User: The target is UPF0273 protein PH0284 from Pyrococcus horikoshii: MTRRVKTGIPGVDEILHGGIPERNVVLLSGGPGTGKTIFSQQFLWNGLKMGEPGIYVALEEHPVQVRQNMAQFGWDVKPYEEKGMFAMVDAFTAGIGKSKEYEKYIVHDLTDIREFIEVLRQAIRDINAKRVVVDSVTTLYINKPAMARSIILQLKRVLAGTGCTSIFVSQVSVGERGFGGPGVEHGVDGIIRLDLDEIDGELKRSLIVWKMRGTSHSMRRHPFDITDKGIIVYPDKVLKRGKVLEL
The starting design is a 73-residue minibinder: MRRLLRALDRLGGDDRAKLRYNIRKFERLRRFFRERGEGPEAFPQILAYFRKQLRDFSPEVIEAFFEWAEERR

Predicted structure:
Amino acid sequence: MTRRVKTGIPGVDEILHGGIPERNVVLLSGGPGTGKTIFSQQFLWNGLKMGEPGIYVALEEHPVQVRQNMAQFGWDVKPYEEKGMFAMVDAFTAGIGKSKEYEKYIVHDLTDIREFIEVLRQAIRDINAKRVVVDSVTTLYINKPAMARSIILQLKRVLAGTGCTSIFVSQVSVGERGFGGPGVEHGVDGIIRLDLDEIDGELKRSLIVWKMRGTSHSMRRHPFDITDKGIIVYPDKVLKRGKVLEL
Amino acid sequence: MRRLLRALDRLGGDDRAKLRYNIRKFERLRRFFRERGEGPEAFPQILAYFRKQLRDFSPEVIEAFFEWAEERR
């Protein structure tokens, strides 16, 4: 049977009936403020604590800020970078300023998917990566939306083929049924959706697994909190859908 | 700023999303370097980057973007 990769995120592995099937590519979709980035970073951090090397591909934020944000939760990745257990792929700065002095892996031209894949493959080889987060895949095809499915399939081929279990973060509008581009949902093995709902005048976060190839999973919408130590999902609770937050 | 907003309103869905993304990225890059006292050194490189990224937009959109960007120096 396929090995399960434990997310280590409280409640999530229970909802997934043991964790993510190894080598799956999981689309993590949601609107602003739902916690997608935190979820994906926690997945990598927990992997590091379990001895699984990880890669974070930063497409939406400066790598220095990403490290600082992770450190706010107690997830100091710098020692793991020094040990060759963690790699930051800078797909944000294009080498502007002093970025070349601080970042080993830089993608200079996001319009060239070949460069992106080459840099990612090098990082995977260098650290023997087992977990990869791409935050956000939407950025990779923002200039050519018609190529979204092709880009996702190329990434899946590389990541699954090298033995990585991966999360692709996808930006969607609040209340939108889509998953961040035409046909993207067909190119991935799993889909986890995060939402903000208004219930009795309060904003509440929820998680639902839409699909996960290779395993059964909860078909229910579960509430979760973001704490100063990360995300906690409540697998024994169900959140009935309220008003969709529009932003 | 008004000129750039008008350019956004005139664009179709995909092109509007592209321009919004580039506006957001410009602000994130500018803010990061300014907060570290590296604004003057980084700003010409930021402009050069966006001259390349926006090359397929109309001259009107490009001009509106860079007029706005210079106001944010």
Where do they meet?

Expert: Binder helices 2 and 3 lie against a site made mostly of target loops, including acidic Glu60 and Glu61, hydrophobic Phe92 and Ile96, and a patch from Thr139 to Pro145. All structures and outcomes here are computed predictions, with no binding measurements behind them.

User: What does alanine in place of the binder's Arg10 do?

Expert: Arg10, in helix 1, has no lasting contact with the target. The calculation is indifferent to the swap, so arginine stays. Alanine makes no contact either.

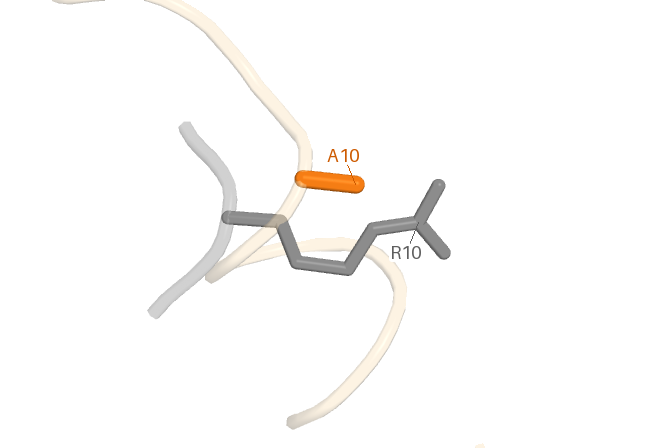
Alanine (orange) replaces Arg10 (gray), with no target residue (blue in other close-ups) near enough to draw. Dashes in these pictures mark polar contacts in a single prediction; some don't hold up in repeat predictions, and the text doesn't count them.

User: And tryptophan in place of Leu29, with histidine in place of Phe32?

Expert: In helix 2, Leu29 rests on target Phe92, and Phe32 on target His62 and Val64. The variant is disfavored and dropped. Tryptophan hydrogen-bonds to the target's Phe92 backbone and spreads as far as Ile96, while histidine meets target His62, Gln65 and Phe92 but leaves Val64. Crowding or lost hydrophobic packing could be responsible, but neither swap is isolated.

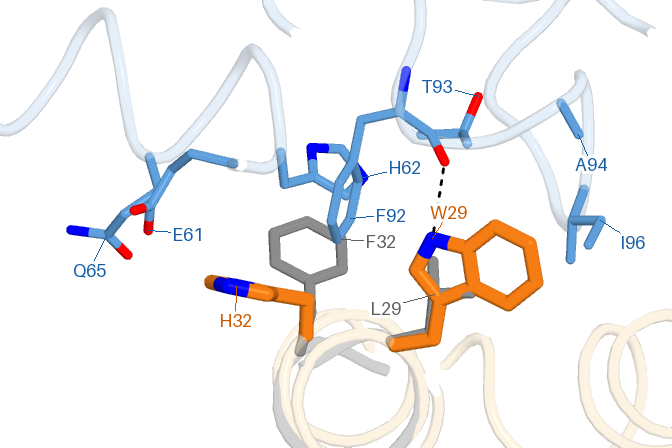
Tryptophan replaces Leu29 and histidine replaces Phe32, near target His62, Phe92 and Ile96.

User: What about proline in place of Asp14, with lysine in place of Arg28?

Expert: Both are in helix 2. Asp14 touches target Pro145. Arg28 forms salt bridges with target Glu60 and Glu61, hydrogen-bonds to the Glu60 backbone and leans on Phe92. The calculation slightly favors the pair, making this the best design so far. Proline has no stable contact, and lysine keeps all but the Glu60 salt bridge, so their contacts do not explain the gain.

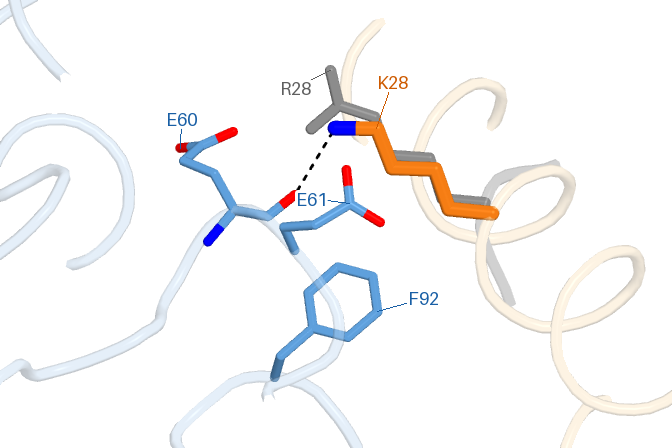
Lysine replaces Arg28 beside target Glu60, Glu61 and Phe92.

User: What happens with arginine back in place of Lys28?

Expert: Lys28 engages the target's Glu60 backbone, Glu61 and Phe92. The reversal is disfavored, and lysine remains. Arginine makes the same contacts, so lysine's advantage may lie in how its smaller charged tip fits this acidic loop.

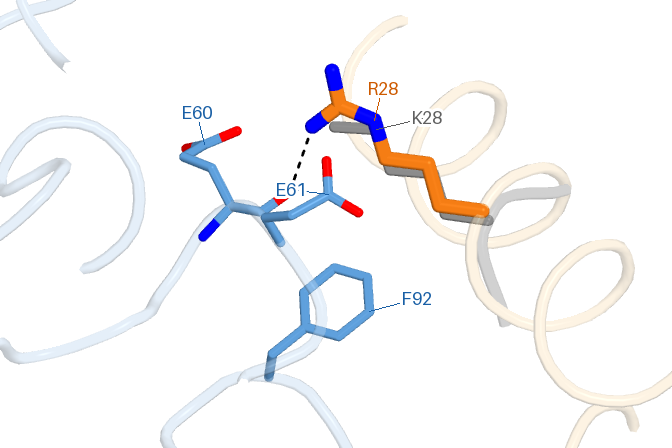
Arginine replaces Lys28 beside target Glu60, Glu61 and Phe92.

User: And serine in place of Asn22?

Expert: Asn22, in helix 2, only grazes target Asn143. This variant is favored and becomes the best design so far. Serine has no lasting contact, but binder Pro14 now meets target Asn143 and Pro145, and binder Ala17 meets target Ile142. A smaller side chain may let this end of the helix settle closer.

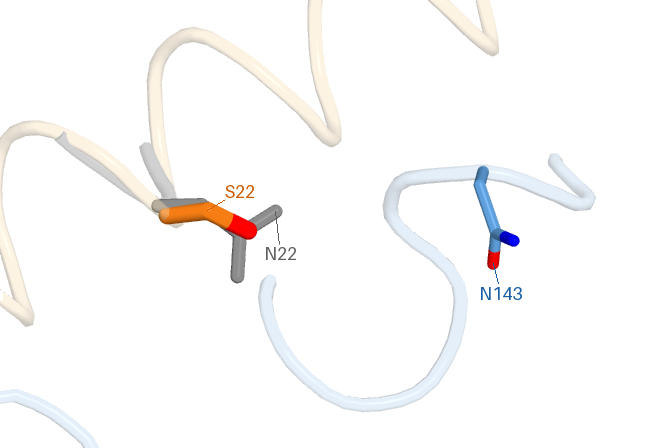
Serine replaces Asn22 near target Asn143.

User: How does aspartate in place of Pro14 fare?

Expert: Pro14 lies against target Asn143 and Pro145. The calculation disfavors the swap, so proline is kept. Aspartate touches only Pro145, and binder Ala17 loses target Ile142. Proline's rigid, uncharged ring may position the start of helix 2 better.

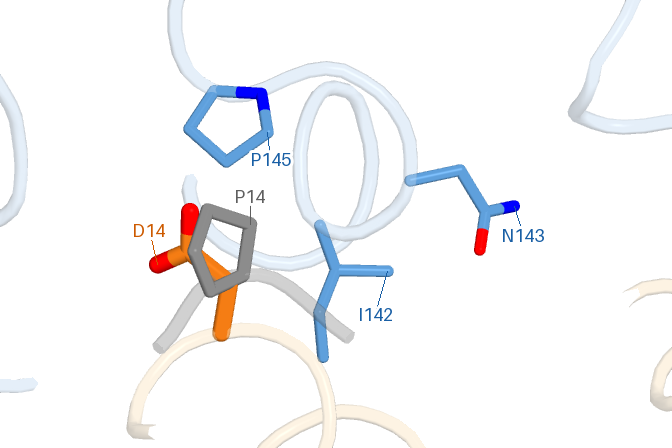
Aspartate replaces Pro14 near target Ile142, Asn143 and Pro145.

User: What about lysine in place of Gln53?

Expert: Gln53, in helix 3, brushes target Asp109 and Thr111. Lysine is disfavored and left behind. It forms no stable salt bridge with that aspartate, and binder Pro14 and Tyr21 lose contacts, perhaps reflecting a shift in how the binder sits.

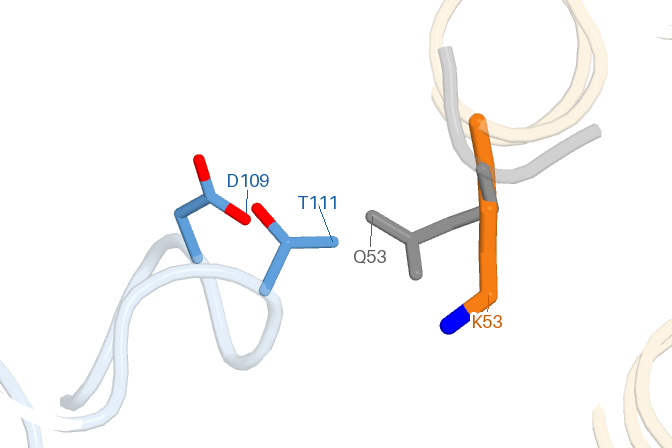
Lysine replaces Gln53 near target Asp109 and Thr111.

User: And asparagine in place of Phe32?

Expert: Phe32 covers target His62 and Val64. The calculation disfavors this variant, so phenylalanine stays. Asparagine hydrogen-bonds to His62 but gives up Val64, as histidine does. A polar contact seems a poor substitute for a nonpolar ring here.

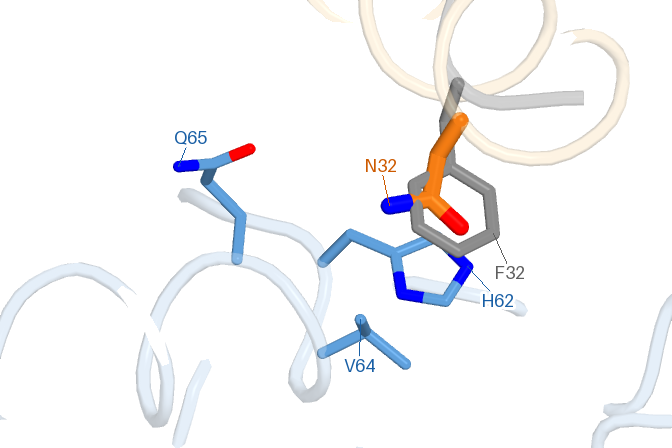
Asparagine replaces Phe32 near target His62, Val64 and Gln65.

User: What does glutamate in place of Gln45 do?

Expert: Gln45, in helix 3, rests on target Ile96 and hydrogen-bonds to the Gly97 backbone. The result is about even, and glutamine is retained. Glutamate preserves both contacts, plausibly because its shape is so similar.

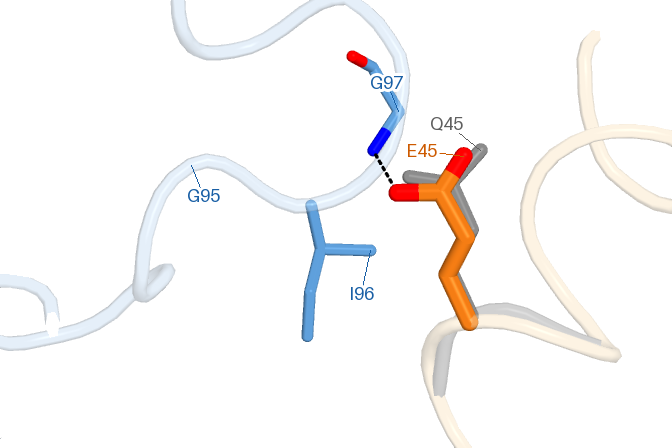
Glutamate replaces Gln45 beside target Gly95, Ile96 and Gly97.

User: And leucine in place of Lys18?

Expert: Lys18, in helix 2, lies against target Asn143. Slightly favored, the leucine variant becomes the best design so far. The contacts are unchanged and offer no explanation, though leucine may supply the same packing without a charge that needs to stay hydrated.

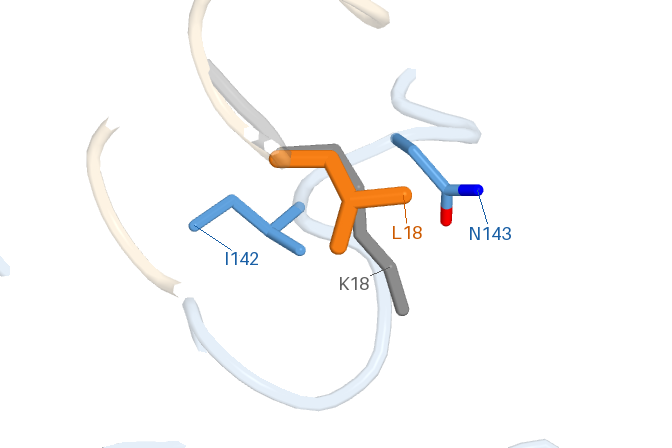
Leucine replaces Lys18 near target Ile142 and Asn143.

User: How about phenylalanine in place of Gln53?

Expert: Gln53 now has no persistent target contact. The calculation shows no real preference, so glutamine stays. The ring reaches target Thr111, but this contact is apparently too peripheral to matter.

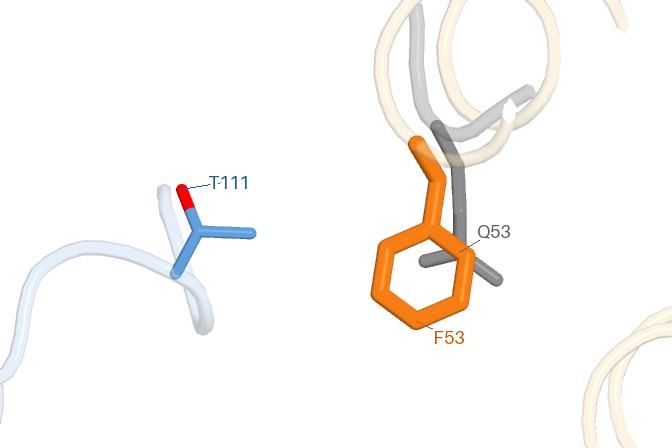
Phenylalanine replaces Gln53 near target Thr111.

User: What about tyrosine in place of Ala17, with threonine in place of Arg36?

Expert: In helix 2, Ala17 touches target Ile142, and Arg36 hydrogen-bonds to target Gln68. The pair is neither favored nor disfavored and is not adopted. Tyrosine adds target Thr138, Thr139 and Gln171, while threonine loses the hydrogen bond. The effects may cancel, or both may be small.

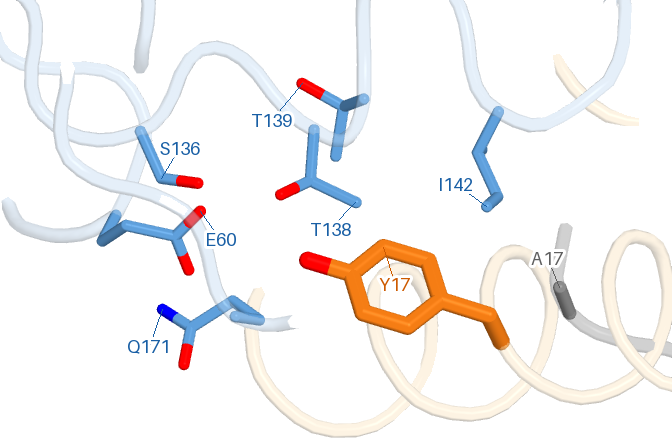
Tyrosine replaces Ala17 among target Thr138, Thr139, Ile142 and Gln171.

User: And glutamate in place of Pro14, with aspartate in place of Glu63?

Expert: Pro14 meets target Asn143 and Pro145, whereas binder Glu63, in helix 4, has no regular partner on the target. The calculation disfavors the pair, and neither is kept. Glutamate touches only Pro145, and aspartate makes no contact. This echoes aspartate at position 14, suggesting that losing proline is the cost, though the helix 4 swap may contribute.

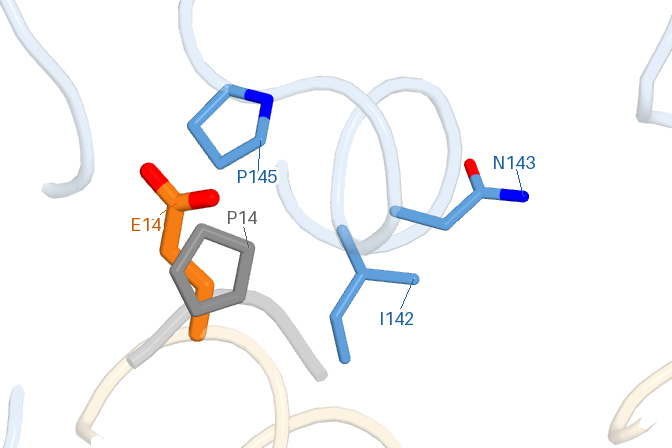
Glutamate replaces Pro14 near target Ile142, Asn143 and Pro145.

User: What does alanine in place of Arg20 do?

Expert: Arg20 is in helix 2 but does not consistently reach the target. The prediction hardly moves, and arginine stays. Alanine makes no contact either, suggesting that the interface needs little from this side chain.

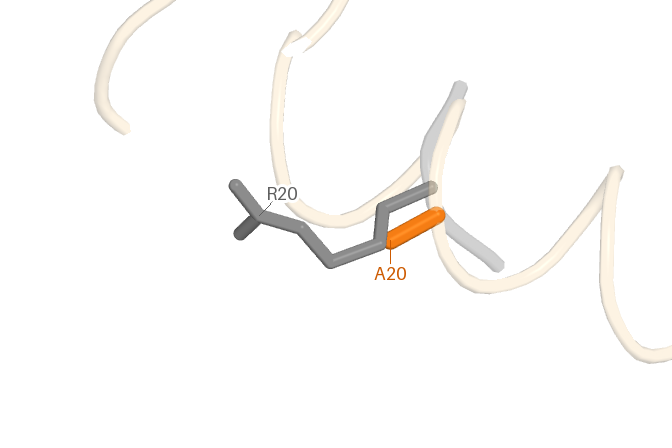
Alanine replaces Arg20, with no target residue near enough to draw.

User: And methionine in place of Ile46?

Expert: Ile46, in helix 3, sits against target Ile96. The calculation slightly favors methionine, which joins the best design so far. It touches the same residue, so the reason is uncertain. A flexible, unbranched chain may fit Ile96 more easily.

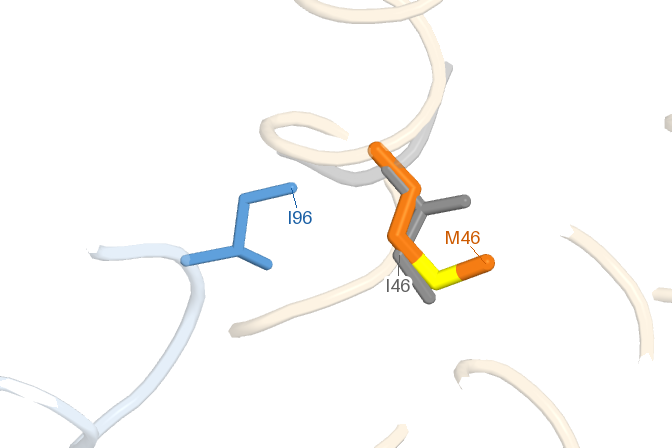
Methionine replaces Ile46 beside target Ile96.

User: What about tyrosine in place of Leu18, with glutamate in place of Gln45?

Expert: Leu18 touches target Asn143, and Gln45 holds target Ile96 and the Gly97 backbone. The variant comes out about level and is not carried forward. Tyrosine adds target Ile142, and glutamate adds a salt bridge to target Lys100. Losses may offset these gains, since binder Pro14 leaves target Asn143 and binder Tyr21 loses its hydrogen bond to the target's Leu59 backbone.

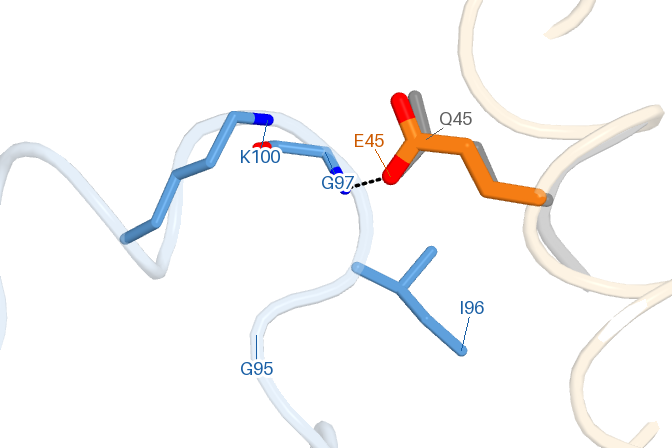
Glutamate replaces Gln45 near target Ile96, Gly97 and Lys100.

User: Which design is best overall?

Expert: The calculation favors this one over the start by a large margin: MRRLLRALDRLGGPDRALLRYSIRKFEKLRRFFRERGEGPEAFPQMLAYFRKQLRDFSPEVIEAFFEWAEERR
It carries Pro14, Leu18, Ser22, Lys28 and Met46, and its interface is predicted with confidence.

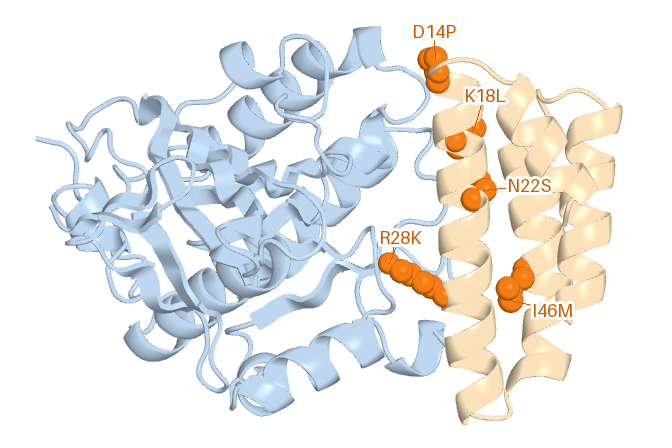
The final complex shows the target in pale blue, the binder in pale orange and the changed side chains as orange spheres.

User: What does this target want from a binder?

Expert: The predictions favor hydrophobic packing on the target's loops, with binder Leu29 on target Phe92, and binder Phe33, Met46 and Tyr49 around target Ile96. Hydrogen bonds to the target's backbone accompany this: binder Tyr21, Lys25, Lys28 and Gln45 reach target Leu59, Phe92, Glu60 and Gly97, respectively. Binder positions 21, 25, 33 and 49 are never varied, so their roles rest on modelled contacts alone.

On the binder, the calculation prefers proline at 14, a small serine at 22, lysine over arginine at 28 and phenylalanine at 32, with slight preferences for leucine at 18 and methionine at 46. Position 45 accepts glutamine or glutamate. The predictions argue against an acidic residue at 14, a polar one at 32 and lysine at 53, and they show no reward for bulkier side chains that merely touch more of the target.